# Replacements in an antibody Fv designed against a VOC family protein

The target, a VOC family protein from Chloroflexota: MHTGMLWFDNDPRTTLNVKIQKAMDYYSKKFGRTPDICLVHPSMLDNGKRQVELGNLTIRPYRPVMPGHFWIGVEDQN

The starting antibody Fv: VH: QVKLVESGGGVVQPGRSLRLSCEASGFTVSSYQMHWVRQAPGKGLEWVAVILRLEGDTYYADSVKGRFTISRDNSKNTVFMQMDSLRAEDTAVYYCHRPLPFPLDPFDYWGQGTLVTVSS VL: DIQMTQSPSTLSASVGDRVTITCRASQFTSDFFAWYQQKPGKAPKLLIYKASTLQSGVPSRFSGSGSETHFTLTISSLQPDDVATYYCQESGLNQLTFGQGTKVEIK

Structure prediction before any mutation:
């Protein structure tokens, strides 16, 4: 079972890694647990990349998450 | 505990190749991002390449893209960098580096470095 | 790509002086931001991570602050052991970026 939250950030001044880091910090504070996965719309990642990481956080494309939105959480059983 | 040891540096002519090795102990290399960072004599630190965790996708600085290839052999717990078409500007100490695995813990590791000199 | 500009390039100060090094990013950066100390012939040593958190074993005279595009490393009272080159470093997606370095010397 995944514990996750949806985070919105479309600030044009910040890069993707900054937006994700802010979401990680908020998630950790709110749930007391380190997230290991962040899902983003494919348009937010460079075309053709199958692995993207920010430190130990895995970032994956997932079309149901709209642009500017981030699903951040813990993927089951890692 | 955790230790990184580079080898394979030396003096070569431009256009030639070298292969660097980074032997790791105290951890499993495929569980961490592993990087090469270089430092030309008297200059600053320059990121060169990464091999990502598990499936091991690779990324490179523009200055080495197409010429350098990072790889690893999990059975030997060793990271490699094949350096082809070497140029004088590739002269540097090359460090094997395991960056902070944030947000998990605050320990990073560096090897001692191996010197590559590219000169006529 | 993000670019990191440190200032000053070289800094000369007396023992006991307060020393401040700045790092400016070309874009907003995350708090996954570090400061390294490097002495000649040695690998870099981590001083500060996550912008302001002091690494274990690092003297409390070192501190880091800043966010977004402006970060500082401060040595509250410079000691002879602090003669070194200092680098800021940002952790991005699949890559790292270093500042060009600041050499600190004792007068």
């Amino acid at each position: 079972m995944h514990t996750g939250m949806l985070w919105f950030d479309n600030d044009p001044r910040t890069t993707l890694n900054v937006k994700i880091q802010k979401a990680m910090d908020y998630y950790s504070k709110k749930f007391g647990r380190t997230p290991d996965i962040c899902l983003v719309h494919p348009s937010m990642l460079d075309n053709g990349k199958r692995q993207v990481e920010l430190g130990n956080l895995t970032i994956r494309p997932y079309r149901p998450v709209m642009p500017g939105h981030f699903w951040i959480g813990v993927e089951d059983q890692n | 505990q955790v230790k990184l040891v580079e080898s394979g540096g030396g003096v070569v002519q431009p256009g030639r190749s070298l292969r660097l090795s980074c032997e790791a102990s105290g951890f499993t290399v495929s569980s961490y991002q592993m990087h090469w960072v270089r430092q030309a004599p008297g200059k600053g630190l320059e990121w060169v390449a990464v091999i990502l965790r598990l499936e091991g996708d690779t990324y490179y600085a523009d200055s080495v893209k197409g010429r350098f290839t990072i790889s690893r052999d999990n059975s030997k717990n060793t990271v490699f960098m094949q350096m082809d078409s070497l140029r004088a500007e590739d002269t540097a100490v090359y460090y094997c580096h395991r960056p902070l695995p944030f947000p998990l813990d605050p320990f990073d590791y560096w090897g001692q470095g191996t010197l590559v000199t590219v000169s006529s | 790509d993000i670019q990191m500009t440190q200032s000053p390039s070289t800094l000369s100060a007396s023992v006991g002086d307060r020393v401040t090094i700045t790092c400016r990013a070309s874009q907003f950066t995350s708090d996954f931001f570090a400061w390294y100390q490097q002495k000649p012939g040695k690998a870099p040593k981590l001083l500060i991570y996550k912008a302001s958190t002091l690494q274990s074993g690092v003297p409390s005279r070192f501190s880091g602050s800043g966010s977004e595009t402006h970060f500082t490393l401060t040595i509250s009272s410079l000691q002879p052991d602090d003669v070194a080159t200092y680098y800021c470093q940002e952790s991005g997606l699949n890559q790292l970026t270093f500042g060009q370095g600041t050499k600190v010397e004792i007068k």

The site includes a target helix carrying Asn17, Val18, Gln21 and Asp25, faced mainly by the light chain, and the strand and loops from Lys49 to Thr58, faced mainly by the heavy chain. Numbering is sequential along each chain. Binder residues are labelled heavy or light, and all others belong to the target.

Structures and outcomes alike are computed rather than measured, each effect coming from a comparison of predicted interfaces. Each variant is compared with the parent, the best design so far.

## Heavy Q33K and light N94Q

Heavy Gln33 hydrogen-bonds to Glu53, while light Asn94 bonds to its backbone and rests against Val52. Will these replacements let the binder engage the target more strongly?

Prediction: No, less strongly. No reliable pose emerges. Longer side chains may overshoot their partners, but neither replacement can be singled out.

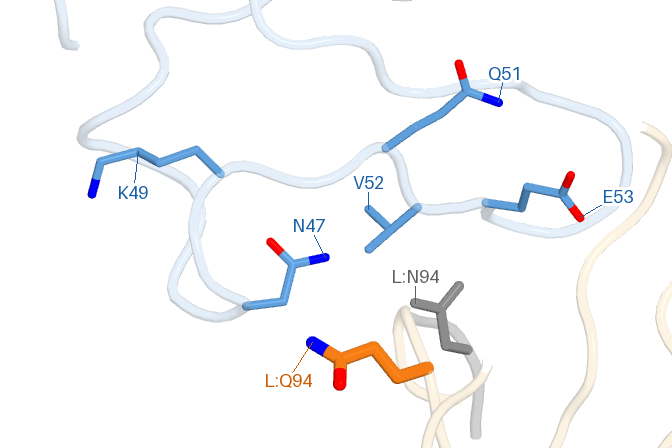
Light N94Q near target Val52 and Glu53, with the old side chain gray, the new one orange and target residues blue. Each close-up shows one of several predicted models, with close polar atoms joined by dashes; the text follows the consensus of the predictions, so the two can differ.

## Heavy E55Y and D57Q

Both heavy-chain acids form salt bridges with Arg50, and heavy Asp57 also hydrogen-bonds with Gln51. Would this variant bind any differently from the parent?

Prediction: Yes, much more weakly. Its placement is uncertain. Removing both negative charges probably leaves Arg50 without a partner.

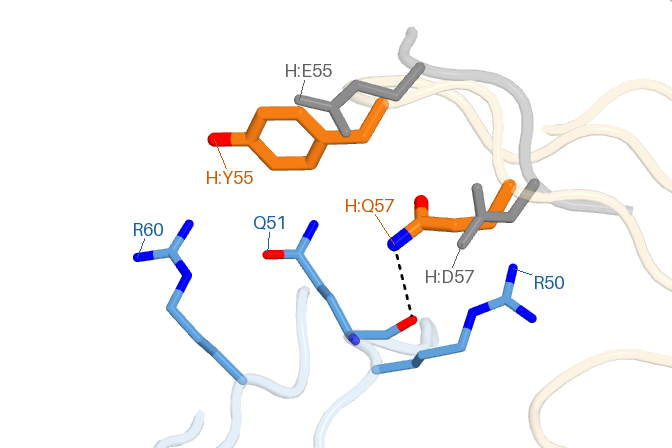
Heavy E55Y and D57Q near target Arg50 and Gln51.

## Heavy P101E and light S30W

Heavy Pro101 grazes Asn56, and light Ser30 sits against Val18 and Gln21. Would these replacements help or hurt the interaction?

Prediction: Hurt. The model finds no dependable pose. Losing proline may loosen CDR-H3, or tryptophan may crowd the target helix.

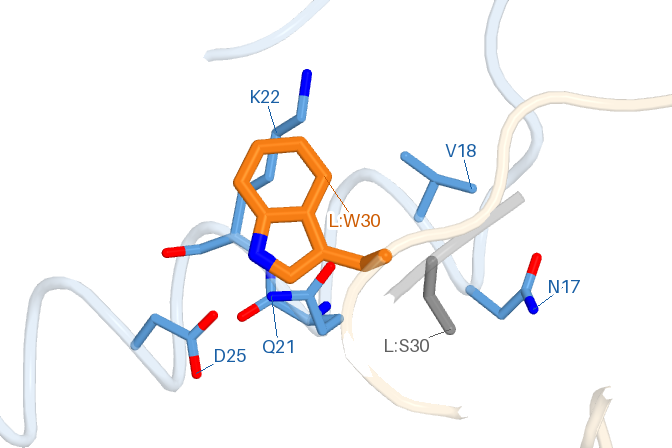
Light S30W, laid onto the parent's pose, near target Val18 and Gln21.

## Heavy Q33H

Heavy Gln33 hydrogen-bonds to Glu53. Does histidine here raise, lower or preserve binding?

Prediction: It lowers it greatly, leaving the pose unresolved. Since the lysine-containing variant also falls behind, glutamine's reach and bonding geometry seem more useful than a potential positive charge.

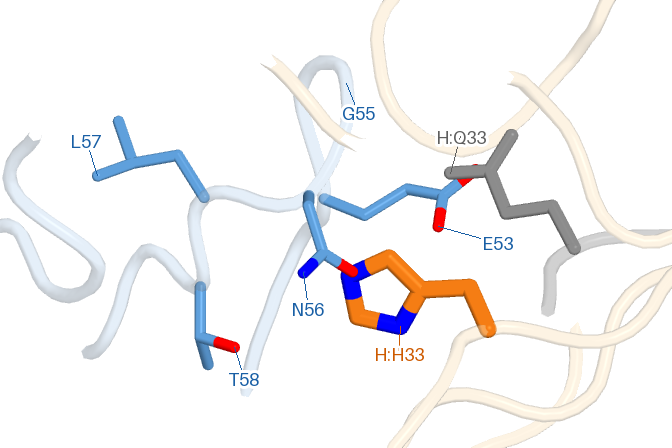
Heavy Q33H near target Glu53 and Gly55.

## Light T29V and S91T

Light Thr29 just brushes Val18, as light Ser91 does Asn17 and Leu54. Will these replacements strengthen engagement?

Prediction: Yes, and this variant becomes the parent. Both positions remain in faint contact, with light Thr91 also reaching Gly55. Light Asn94 gains a hydrogen bond to the Gln51 backbone, while heavy Glu55 loses its Arg50 salt bridge. The replacements may subtly reshape the light loops, though their individual shares are unknown.

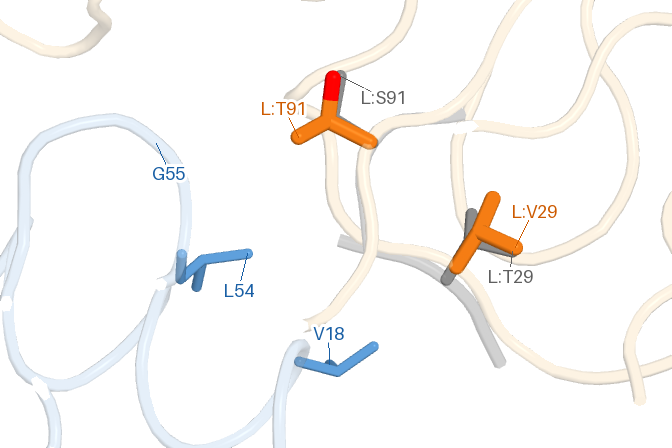
Light T29V and S91T near target Val18, Leu54 and Gly55.

## Heavy L100R and L104E

Heavy Leu100 makes no lasting target contact, and heavy Leu104 lies against Asn56. Would this pair change binding?

Prediction: Yes, it binds more strongly and becomes the parent. Heavy Arg100 stays clear of the target, and heavy Glu104 only skims Thr34. Elsewhere, heavy Gln33 hydrogen-bonds to the Gly55 backbone and heavy Pro101 forms a backbone bond with Asn56, although some light-chain contacts with Gln21 go. The benefit seems indirect, perhaps a resettling of CDR-H3.

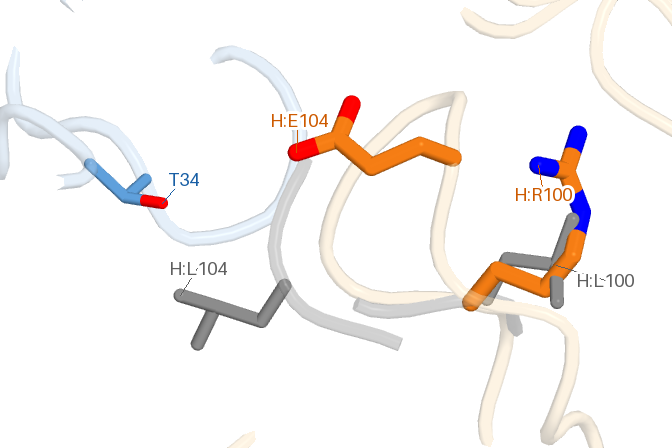
Heavy L100R and L104E with target Thr34, the old binder laid onto the new pose.

## Heavy G56Q and light Q27Y

Heavy Gly56 lightly touches Gln51, and light Gln27 grazes Thr15. Would larger side chains help or hurt?

Prediction: Hurt, badly. Neither new residue holds a contact, and heavy Leu52 and heavy Arg53 lose their grip on Gln51. CDR-H2 may need glycine's backbone freedom, though the tyrosine could also contribute.

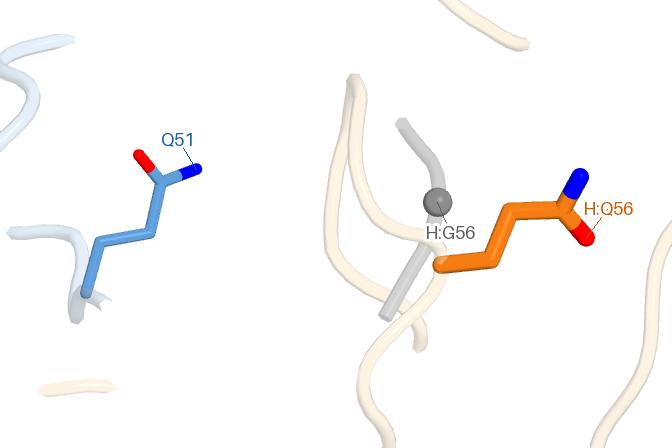
Heavy G56Q near target Gln51.

## Heavy P103L and light F32M

Heavy Pro103 is in marginal contact with Gln21, while light Phe32 lies on Leu54 and Gly55. Do these replacements raise, lower or preserve binding?

Prediction: They lower it sharply, and no trustworthy pose results. Both trade a rigid ring for a more flexible side chain, and either could be responsible.

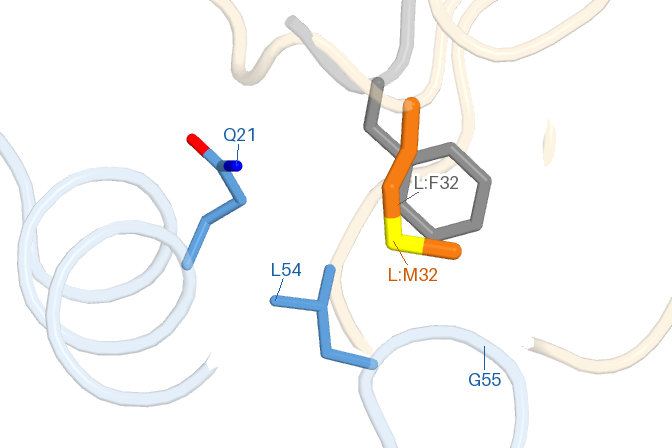
Light F32M near target Gln21, Leu54 and Gly55.

## Heavy L52M and Y59H

Heavy Leu52 nestles against Gln51 and Glu53. Heavy Tyr59 leans on Lys49 and hydrogen-bonds to the Gln51 backbone. Will this variant engage more strongly?

Prediction: No, far less strongly. Heavy Met52 keeps only Glu53, and heavy His59 loses steady contact, perhaps being too short. Despite new contacts elsewhere, heavy Arg53 and heavy Asp57 lose backbone bonds to Gln51, suggesting that CDR-H2 slips along the strand.

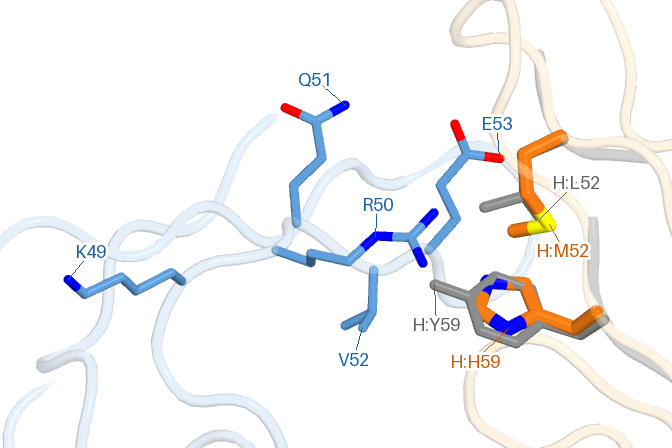
Heavy L52M and Y59H near target Lys49, Gln51 and Glu53.

## Light S30T and Q95D

Light Ser30 rests on Val18 and Gln21, and light Gln95 has no persistent partner. Would this variant bind any differently?

Prediction: No, essentially no differently, so the parent stays. Light Thr30 keeps serine's contacts and adds Asn17, while light Asp95 remains away from the target. Gains and losses elsewhere appear to cancel.

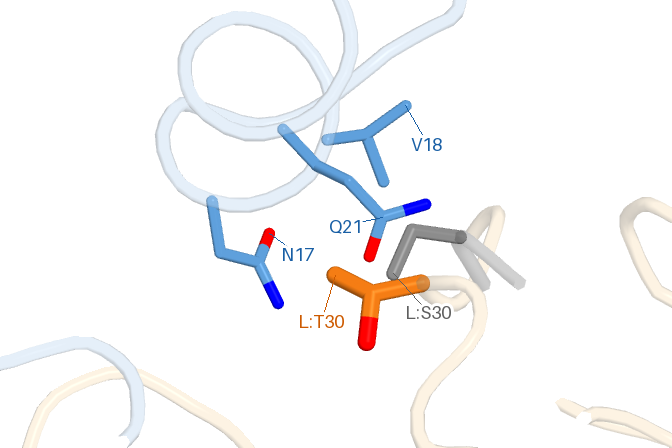
Light S30T near target Asn17, Val18 and Gln21.

## Light F32E

Light Phe32 covers Leu54 and Gly55. Would glutamate help or hurt?

Prediction: Hurt, severely. Light Glu32 leaves both and merely brushes Gln21. A salt bridge gained between light Lys50 and Asp25 does not compensate. This nonpolar patch probably favors a flat aromatic ring over a charged group.

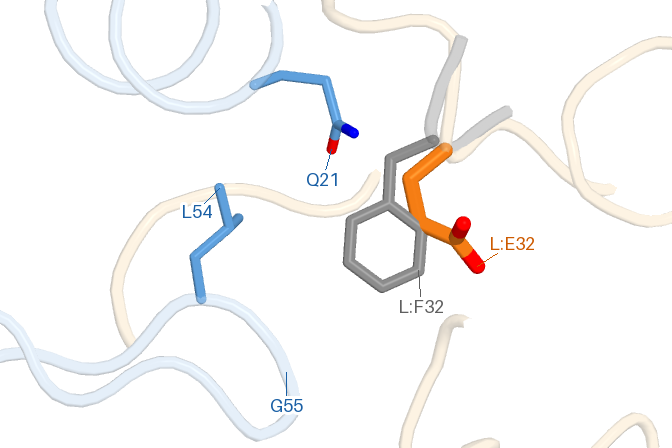
Light F32E near target Gln21, Leu54 and Gly55.

## Light L93G

Light Leu93 fits among Leu16, Asn17, Val52 and Leu54. Does glycine raise, lower or preserve binding?

Prediction: It lowers it greatly. Only glancing contacts with Asn17, Glu53 and Leu54 are left, and heavy-chain contacts with Gln51 and Gly55 are lost too. Leucine likely anchors the binder by filling a hydrophobic hollow between helix and strand.

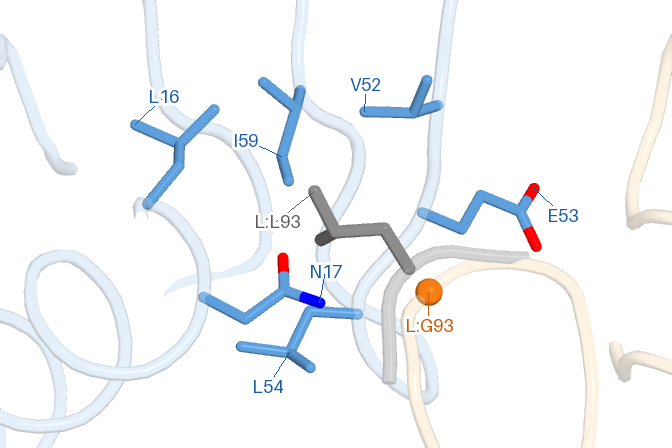
Light L93G near target Leu16, Asn17, Val52 and Leu54.

## Heavy P101Q

Heavy Pro101 presses against Asn56, and their backbones share a hydrogen bond. Will glutamine give stronger engagement?

Prediction: No, much weaker, with no clear pose. Proline probably holds the loop in shape for that bond, which also fits the decline of the variant carrying glutamate here.

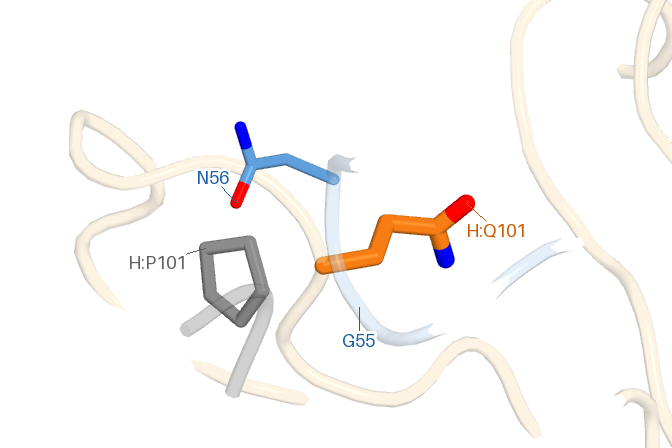
Heavy P101Q near target Gly55 and Asn56.

## Heavy P103L

Heavy Pro103 only just reaches Gln21. Would leucine, without the accompanying light F32M, alter binding?

Prediction: Yes, it binds far more weakly. Heavy Leu103 settles on Thr34, heavy Phe102 shifts from Thr34 to Leu54 and Gly55, and heavy Pro101 loses its backbone bond with Asn56. This proline seems to matter for loop shape. Its replacement could account for the earlier pair's decline, leaving methionine's effect unknown.

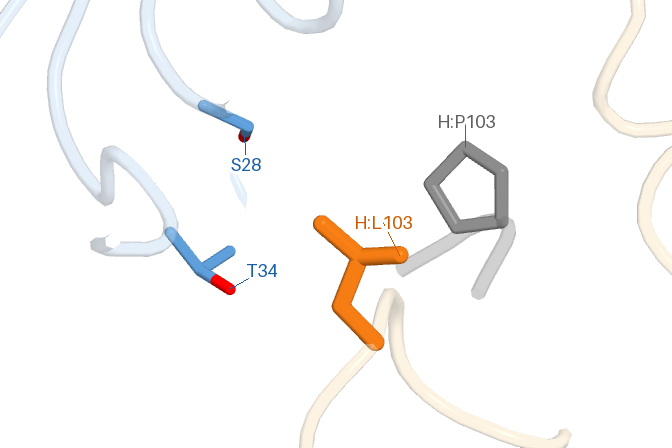
Heavy P103L near target Ser28 and Thr34, the old binder laid onto the new pose.

## Heavy D57W and light E90N

Heavy Asp57 forms a salt bridge with Arg50 and hydrogen-bonds with Gln51, while light Glu90 skims Asn17. Would these replacements help or hurt?

Prediction: Hurt, considerably. The binder cannot be placed with confidence. Losing aspartate is the likelier cause, given its richer contacts, but neither variant at that position isolates it.

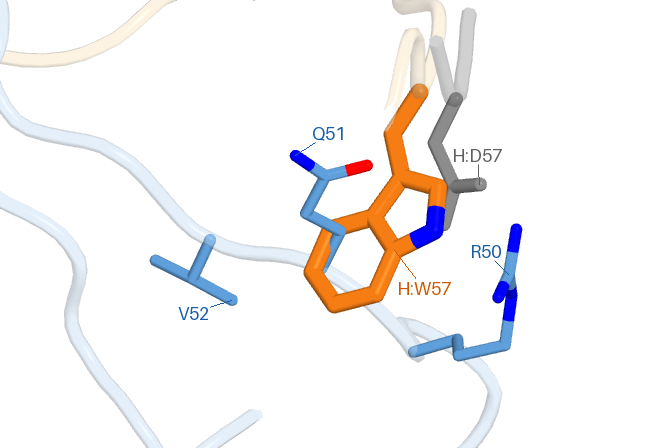
Heavy D57W, laid onto the parent's pose, near target Arg50 and Gln51.

## Light S30H

Light Ser30 sits against Val18 and Gln21. Does histidine raise, lower or preserve binding?

Prediction: It raises it, and this variant becomes the parent. Light His30 lies along Gln21 and Lys22 and hydrogen-bonds to Asp25. The backbones of light Asp31 and light Phe32 gain bonds to Gln21, and light Phe28 meets Arg13. Histidine seems to reach an acid too distant for serine or threonine, without tryptophan's bulk.

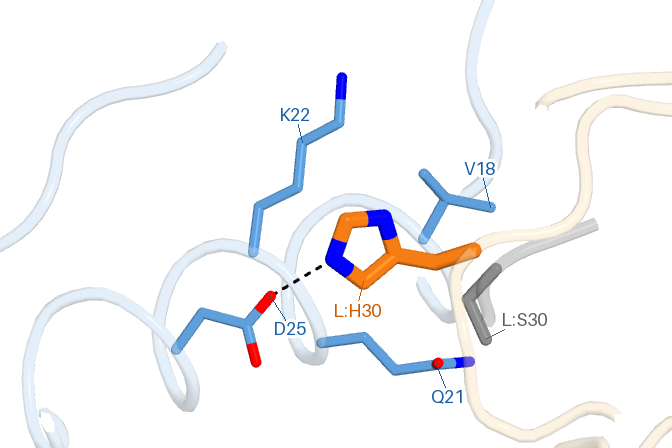
Light S30H near target Gln21, Lys22 and Asp25.

## What the target wants from a binder

The best design carries heavy L100R and L104E with light T29V, S30H and S91T. It has a confidently modelled interface and is predicted to bind far more strongly than the starting design.

Its sequence: VH: QVKLVESGGGVVQPGRSLRLSCEASGFTVSSYQMHWVRQAPGKGLEWVAVILRLEGDTYYADSVKGRFTISRDNSKNTVFMQMDSLRAEDTAVYYCHRPRPFPEDPFDYWGQGTLVTVSS VL: DIQMTQSPSTLSASVGDRVTITCRASQFVHDFFAWYQQKPGKAPKLLIYKASTLQSGVPSRFSGSGSETHFTLTISSLQPDDVATYYCQETGLNQLTFGQGTKVEIK

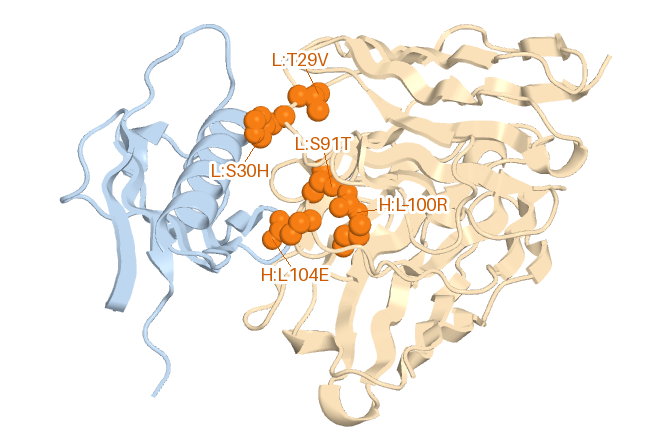
The final complex, target pale blue and binder pale orange, with side chains that differ from the start as orange spheres.

The predictions favor hydrophobic cover for Leu54 and its neighbors, with leucine at light 93 and an aromatic ring at light 32. Along the helix, they favor a medium-sized hydrogen-bond donor at light 30 that reaches Asp25.

Around the strand, they favor precisely placed polar partners: heavy Gln33, heavy Arg53 and light Asn94 for Glu53, heavy Asp57 for Arg50, and heavy Tyr59 for the Gln51 backbone, with heavy Leu52 packed alongside. Of these, only heavy Gln33 is tested alone. Heavy Pro101 and heavy Pro103 appear to shape the loop that meets Asn56.

The predictions argue against replacing those prolines, emptying the hydrophobic hollow or putting an acid on the Leu54 patch, and, less certainly, against removing heavy Asp57 or enlarging heavy Gly56. Faint contact alone does not mark a position as free to change, since such positions feature in both gains and large losses.